# Nanobody substitutions against an acyl carrier protein

The target was the acyl carrier protein of Nocardia tengchongensis.

Target sequence: MIVLRDGLRDELAKVLGCPAAEVDDTATFEDLGIDSVFGVMFIQSVNRRYGLKEPLDLTERCRDLDELDRYLATRIPEASR

Starting nanobody, numbered sequentially along the chain: DVQLVESGGGLVQAGGSLGLSCAASGTLIKDNRMGWYRQAPGKQREMVATSSKGGVTHYADSAKGRFTISRDNAKNTVYLQMNSLKPEDTAVYYCNYMAVDSRYRLYEYWGQGTQVTVSS

This is the structural model for those sequences.
Amino acid sequence: MIVLRDGLRDELAKVLGCPAAEVDDTATFEDLGIDSVFGVMFIQSVNRRYGLKEPLDLTERCRDLDELDRYLATRIPEASR
Amino acid sequence: DVQLVESGGGLVQAGGSLGLSCAASGTLIKDNRMGWYRQAPGKQREMVATSSKGGVTHYADSAKGRFTISRDNAKNTVYLQMNSLKPEDTAVYYCNYMAVDSRYRLYEYWGQGTQVTVSS
């Protein structure tokens, strides 16, 4: 199983069109240029990756990867993380 | 009815420059995420450059430092300036408009594409 945080960074990097190593984990989604469009695309890809049905507005409720990681940790069975 | 019309494609020698334009109608580009994508024969369509509604731009690694996305809201037109062109930049280039409605449904609109061919 891939570590959840690494998987989230990978999916965010794909939406941004950059290598995962270039994603600033401390930046907010707003600072990264994640608008409603990229936010929906990102959460769709996260849902697809982890078999989730989380709301597509999550990047408006979680300001950065750290908050999103903590939120999803409560939603994903431990064996799947 | 949203329409996107690309222009400016053509044949150019390696090392040269080419400017692409995408005229939008039926919507205002200032309210939307705009982008340029390309597809070479036998390859998947890939992002080249995108501009958020707030003006934050992102570029594919293959385009960084050589390509610039820009907008003219008054002309409702988005541009892609391509410099230092290489044969591997040969592809059909597509203008793209993306929006999300109040139910968070994603809408994507694409132009017909303009061919860019870079000869050695």

All structures and outcomes here were computed, not measured by experiment.

## Round 1: R33W and V100Y

In the binder's CDR1, Arg33 formed a salt bridge with target Asp35, hydrogen-bonded to the Gly33 backbone and lay against Val37 and Phe38. Val100, in CDR3, touched target Ser36, Val37 and Val40. With both made aromatic, predicted binding was far weaker than that of the parent, the best design so far. No reliable complex emerged; lost charge pairing or added bulk could have been responsible.

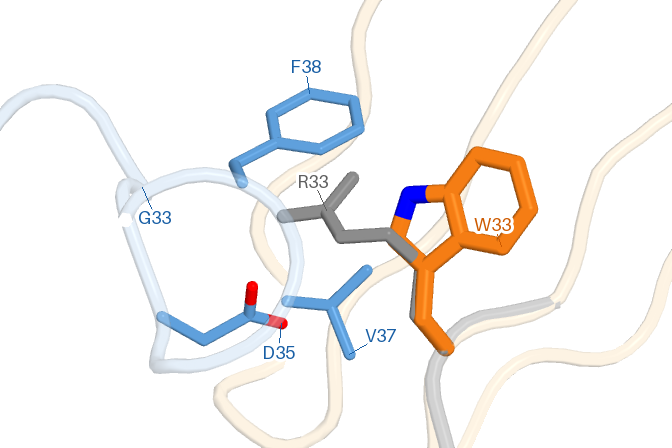
R33W overlaid on the parent's pose near target Gly33, Asp35, Val37 and Phe38, with the old side chain gray, the new orange and the target blue. Only one of the repeated predictions is pictured each time, with dashes for its possible hydrogen bonds; the text follows the consensus of the predictions, so the two can differ.

## Round 2: R33F and T50Y

Phenylalanine replaced the salt-bridging Arg33, and tyrosine replaced CDR2's Thr50, which rested on target Phe38. Predicted binding went down relative to the parent. The pose was uncertain, but aromatic rings near Phe38 apparently could not compensate for the original contacts.

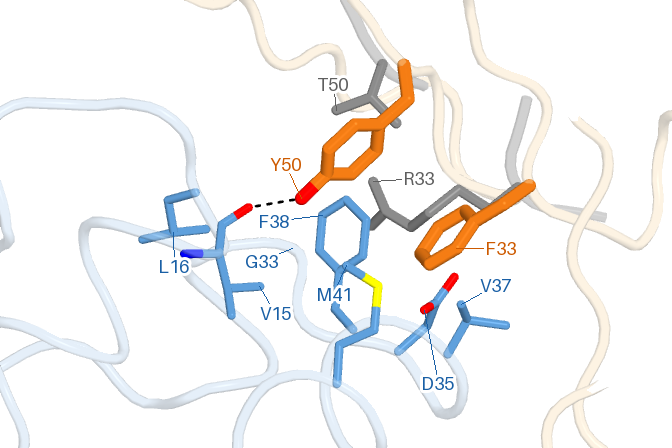
R33F and T50Y near target Leu16, Asp35, Val37 and Phe38.

## Round 3: T50D and Y104D

Aspartate replaced both Thr50, beside target Phe38, and CDR3's Tyr104, which touched target Val40, Asp57 and Glu60 and hydrogen-bonded to the last. The pair was a large setback for predicted binding and gave no dependable pose. Carboxylates plausibly suited neither a nonpolar ring nor acidic neighbors.

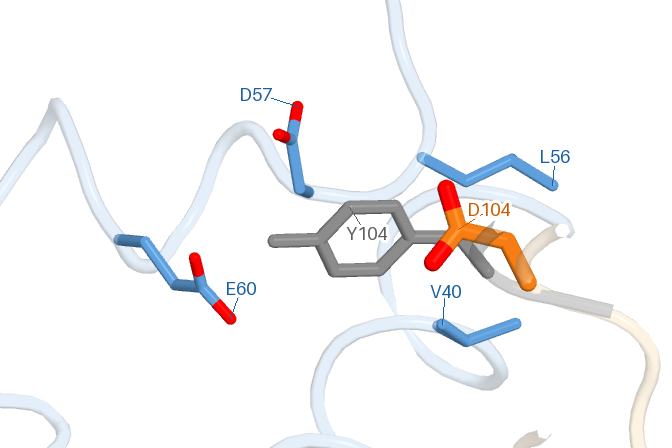
Y104D near target Val40, Leu56, Asp57 and Glu60.

## Round 4: T50L and V56L

Two CDR2 residues became leucine: Thr50, against target Phe38, and Val56, against target Gly33. The binder was predicted to be far looser than the parent. Its placement was unresolved, so crowding by the longer side chains remained conjecture.

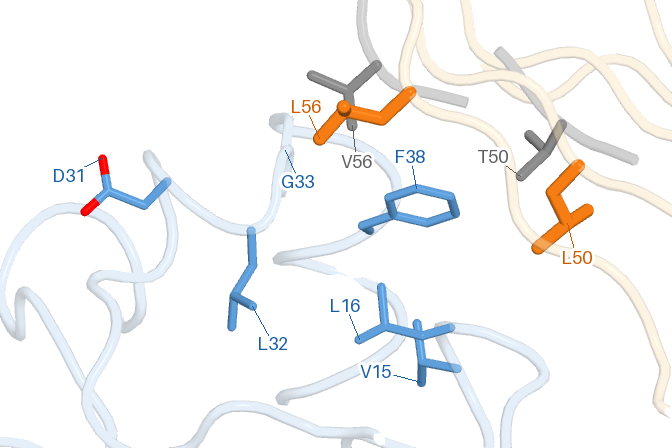
T50L and V56L near target Leu16, Leu32, Gly33 and Phe38.

## Round 5: R33I and V56L

Isoleucine replaced Arg33, the partner of target Asp35, while leucine replaced Val56 beside target Gly33. Binding dropped sharply in the model, with no trustworthy pose. Isoleucine could supply neither of arginine's polar bonds, although V56L may also have contributed.

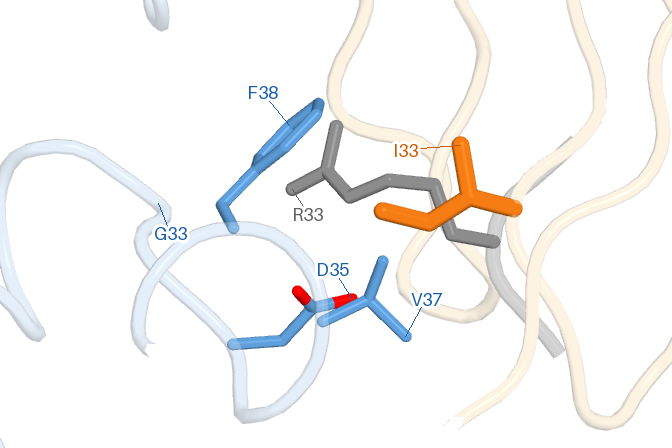
R33I near target Gly33, Asp35, Val37 and Phe38.

## Round 6: R33L and V100L

Leucine replaced Arg33, at target Asp35, and Val100, at target Ser36, Val37 and Val40. Predicted affinity sank far below the parent's, and the docking was indeterminate. Leucine might have mimicked arginine's hydrocarbon stem, but not its charged tip.

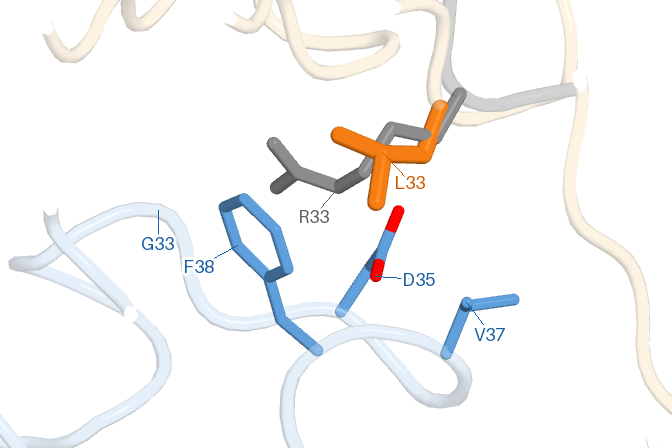
R33L beside target Gly33, Asp35, Val37 and Phe38.

## Round 7: T50A and V56I

Thr50, on target Phe38, was shortened to alanine, and Val56, on target Gly33, was enlarged to isoleucine. This variant's computed binding was weaker than the parent's. Without a credible pose, losing a hydroxyl could not be distinguished from adding bulk.

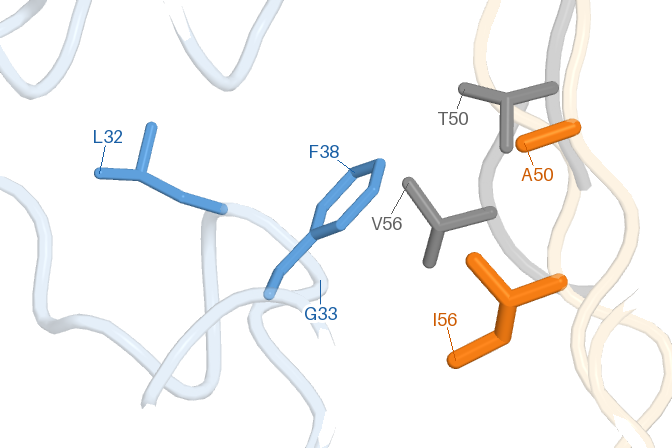
T50A and V56I near target Leu32, Gly33 and Phe38.

## Round 8: R33K and A99V

Lysine replaced Arg33, which bonded to target Asp35 and Gly33, and valine replaced CDR3's Ala99, which only grazed target Val37. Predicted binding stayed flat, and the parent was retained. Lys33 lost the backbone hydrogen bond but kept the salt bridge and the packing on Val37 and Phe38, while Val99 remained marginal. Positive charge therefore seemed more important than that hydrogen bond.

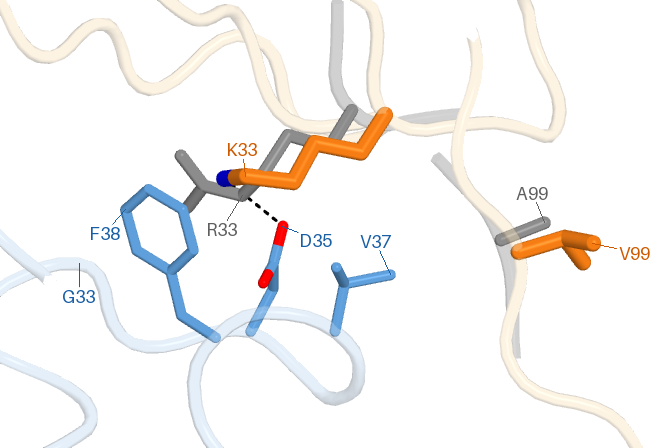
R33K and A99V near target Gly33, Asp35, Val37 and Phe38.

## Round 9: R33L and H58G

Leucine again replaced the salt-bridging Arg33. Glycine replaced CDR2's His58, which touched target Leu16 and hydrogen-bonded to the Leu32 backbone. Together they were a major setback for modelled binding. No convincing complex formed, perhaps because two anchoring points disappeared at once.

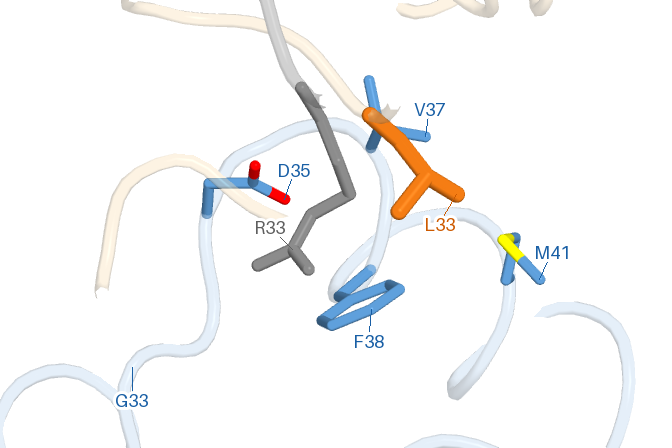
R33L near target Asp35, Val37, Phe38 and Met41.

## Round 10: T50F and K53N

Thr50, against target Phe38, became phenylalanine, and CDR2's Lys53, scarcely in contact with target Asp35, became asparagine. The model indicated a much looser binder than the parent, with no settled pose. Like earlier variants enlarging position 50, this one hinted at limited room there.

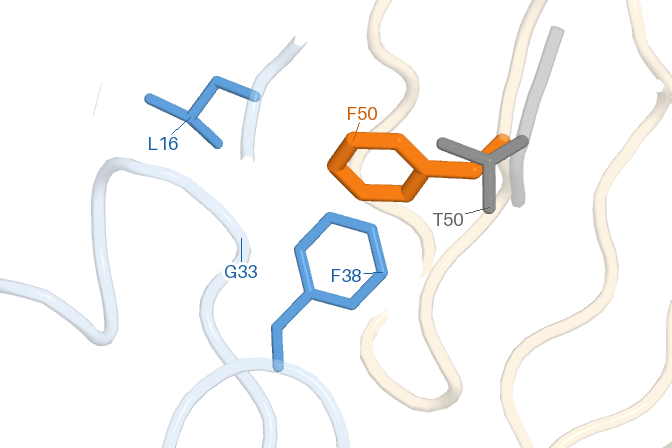
T50F near target Leu16, Gly33 and Phe38.

## Round 11: T50S and Y104M

Serine replaced Thr50 at target Phe38, and methionine replaced Tyr104 at target Val40, Asp57 and Glu60. Binding held steady in the model, and neither substitution was kept. Ser50 only brushed Phe38, but binder His58 gained contact with that ring and with Gly33. Met104 lost Glu60 and lay against Val40, Leu56 and Asp57, so new packing may have offset the losses.

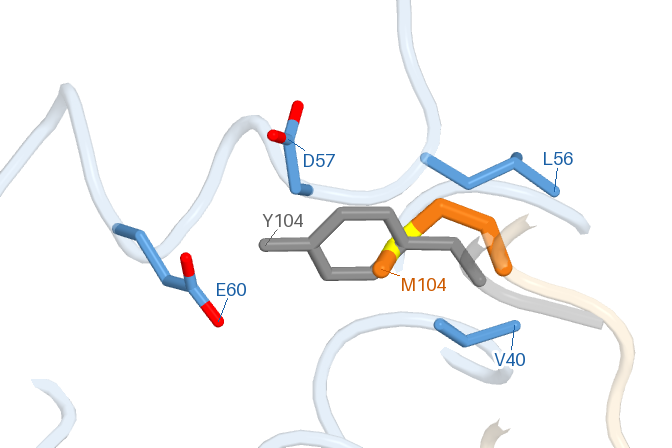
Y104M near target Val40, Leu56, Asp57 and Glu60.

## Round 12: K53S and A99K

Lys53, at the fringe of target Asp35, became serine, and Ala99, at the fringe of target Val37, became lysine. Predicted affinity rose above the parent's, and this variant became the new parent. The backbone of Ser53 hydrogen-bonded to Asp35, while Lys99 stayed peripheral. That bond may have helped, but neither substitution was tested alone.

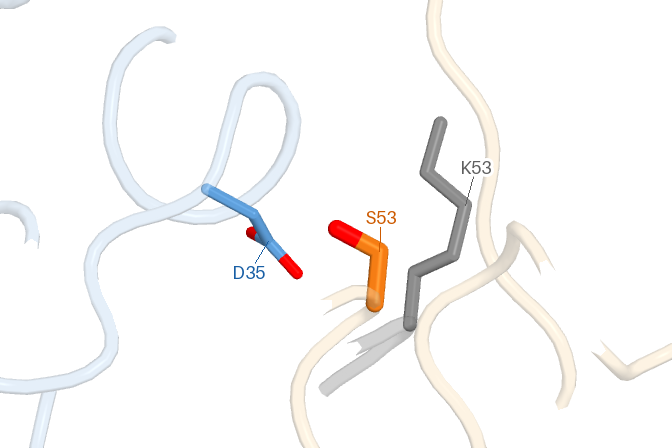
K53S beside target Asp35.

## Round 13: V56Q and Y104L

Glutamine replaced Val56 on target Gly33. Leucine replaced Tyr104, which touched target Val40 and Asp57 and hydrogen-bonded to Glu60. The variant's predicted binding was weaker than the parent's. Gln56 only skimmed target Glu30, Asp31 and Gly33, and Leu104 met Leu56 and Asp57 but lost Val40 and Glu60. Since methionine had kept Val40 in a level variant, leucine may have lacked the reach.

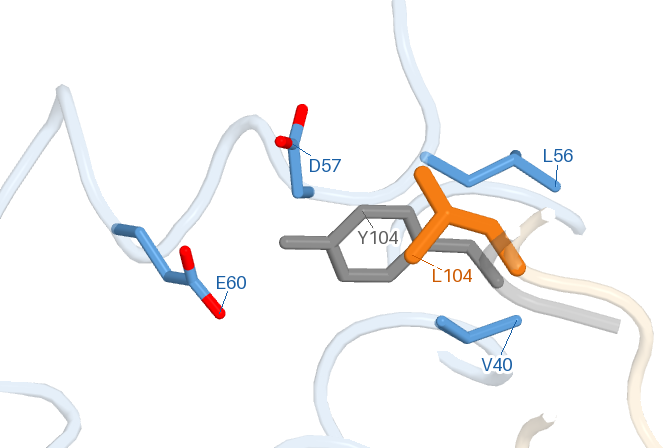
Y104L near target Val40, Leu56, Asp57 and Glu60.

## Round 14: V100D and L106M

In CDR3, aspartate replaced Val100, on target Ser36, Val37 and Val40, and methionine replaced Leu106, which now rested on target Met41. Computed binding fell steeply, leaving no reliable pose. Burying a charge against two valines was a plausible cause, though L106M could not be excluded.

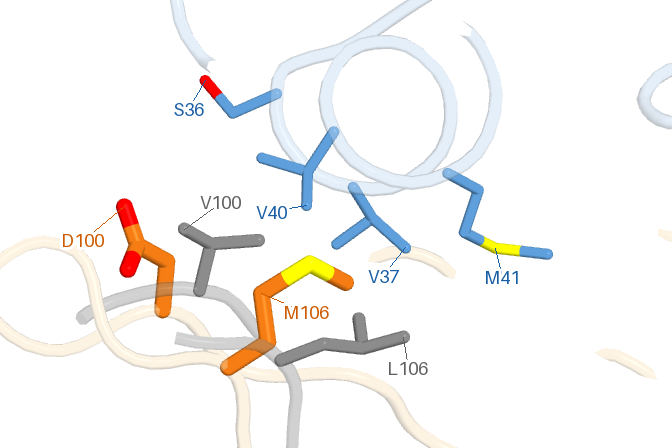
V100D and L106M overlaid on the parent's pose near target Ser36, Val37, Val40 and Met41.

## Round 15: I29L and V56Q

CDR1's Ile29, which had no lasting target contact, became leucine, and Val56, on target Gly33, became glutamine. The pair improved predicted binding and was carried forward. Leu29 still made no stable contact, and Gln56 packed on Gly33. Binder Asp31, Ser52 and His58 gained contacts with target Ser36, Asp35 and Gly33, respectively, while others faded, including Ser53's hydrogen bond. A resettling of the loops may have helped. The result also cast suspicion on Y104L in round 13.

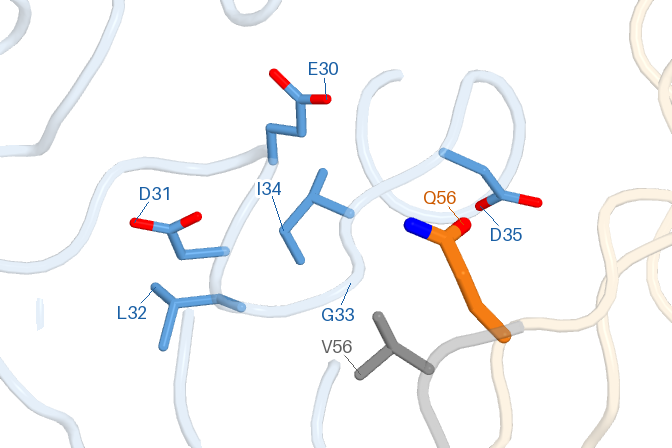
V56Q near target Glu30, Asp31, Gly33, Ile34 and Asp35.

## Round 16: Y104H and L106D

Histidine replaced Tyr104, at target Val40, Asp57 and Glu60, and aspartate replaced Leu106, at target Met41. The binder was expected to be far looser than the parent, and its pose was unresolved. Both substitutions reduced hydrophobic surface, which probably suited Val40 and Met41 poorly.

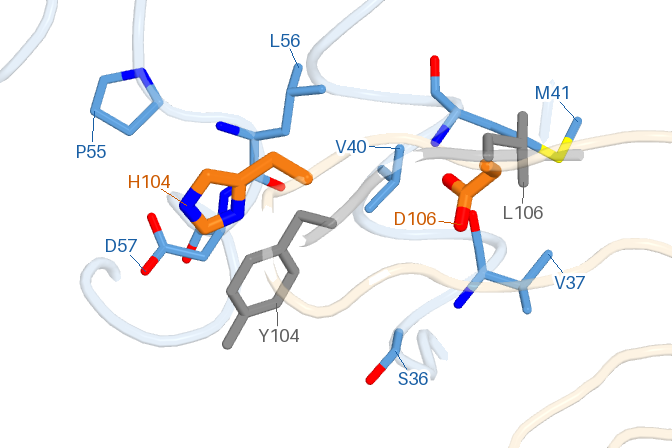
Y104H and L106D overlaid on the parent's pose near target Val40, Met41, Leu56 and Asp57.

## Round 17: Q56T and V100I

Threonine replaced Gln56 on target Gly33, and isoleucine replaced Val100 on target Val37 and Val40. Binding dropped in the model. Thr56 kept Gly33, and Ile100 kept both valines and added target Ser36, which binder Asp31 no longer touched. These small shifts did not explain the decline.

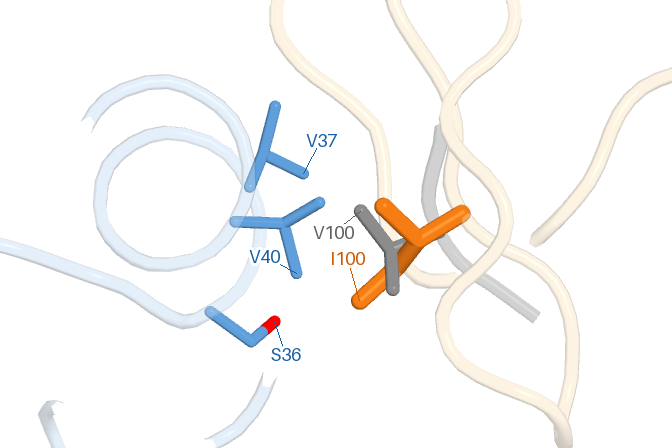
V100I near target Ser36, Val37 and Val40.

## Round 18: H58V and Y59G

Valine replaced His58, which touched target Leu16, Gly33 and Phe38 and hydrogen-bonded to the Leu32 backbone. Glycine replaced its CDR2 neighbor Tyr59, which had no persistent target contact. Predicted affinity climbed above the parent's, and both substitutions were kept.

Val58 preserved the packing without the hydrogen bond, and Gly59 stayed out of steady contact. The binder's framework Met47 gained target Leu16 and Phe38, while Tyr104 lost Glu60. The smaller side chains may have let a hydrophobic cluster close, although their contributions were not separated.

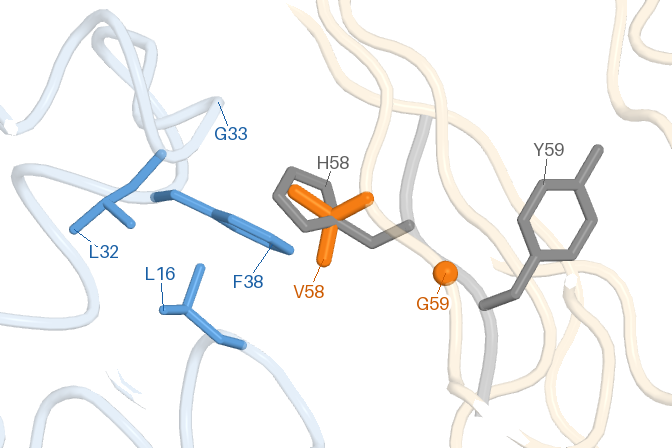
H58V and Y59G near target Leu16, Leu32, Gly33 and Phe38.

## The final design

The best design carried I29L, K53S, V56Q, H58V, Y59G and A99K. It had a confidently modelled interface and was predicted to bind far better than the start.

Final sequence: DVQLVESGGGLVQAGGSLGLSCAASGTLLKDNRMGWYRQAPGKQREMVATSSSGGQTVGADSAKGRFTISRDNAKNTVYLQMNSLKPEDTAVYYCNYMKVDSRYRLYEYWGQGTQVTVSS

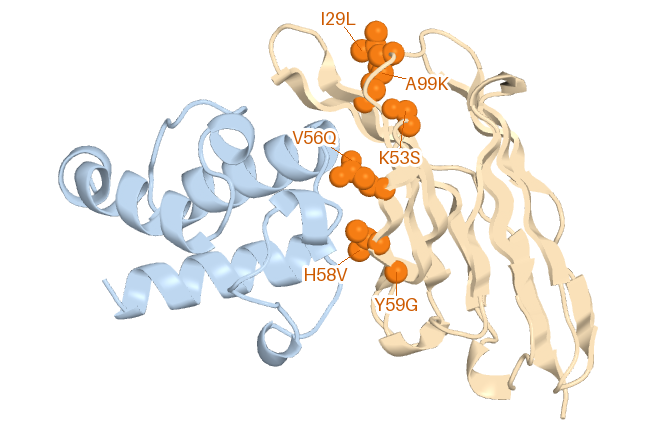
The final complex, with the target pale blue, the binder pale orange and the altered side chains as orange spheres.

## What the target wants from a binder

The predictions favored a positive side chain at binder position 33, paired with target Asp35 and lying across Val37 and Phe38. Arginine served, lysine appeared tolerable, and every variant with an uncharged residue there fared worse.

Hydrophobic packing surrounded this salt bridge. Binder Met47 and Val58 covered target Leu16 and Phe38, while Met98, Val100, Tyr104 and Leu106 together covered Val37, Phe38, Val40, Met41 and Leu56. Position 50 seemed to need a small hydroxyl-bearing residue beside Phe38, and position 104 one long enough to reach Val40. In the final model, binder Ser52 touched target Asp35, and Gln56 lay along Gly33 and Asp35 and hydrogen-bonded to the Ile34 backbone.

The predictions disfavored aspartate at binder positions 50, 100, 104 and 106, bulk at 50 and 100, and larger aliphatic residues at 56. Because substitutions always came in pairs, these preferences remained inferences from recurring patterns.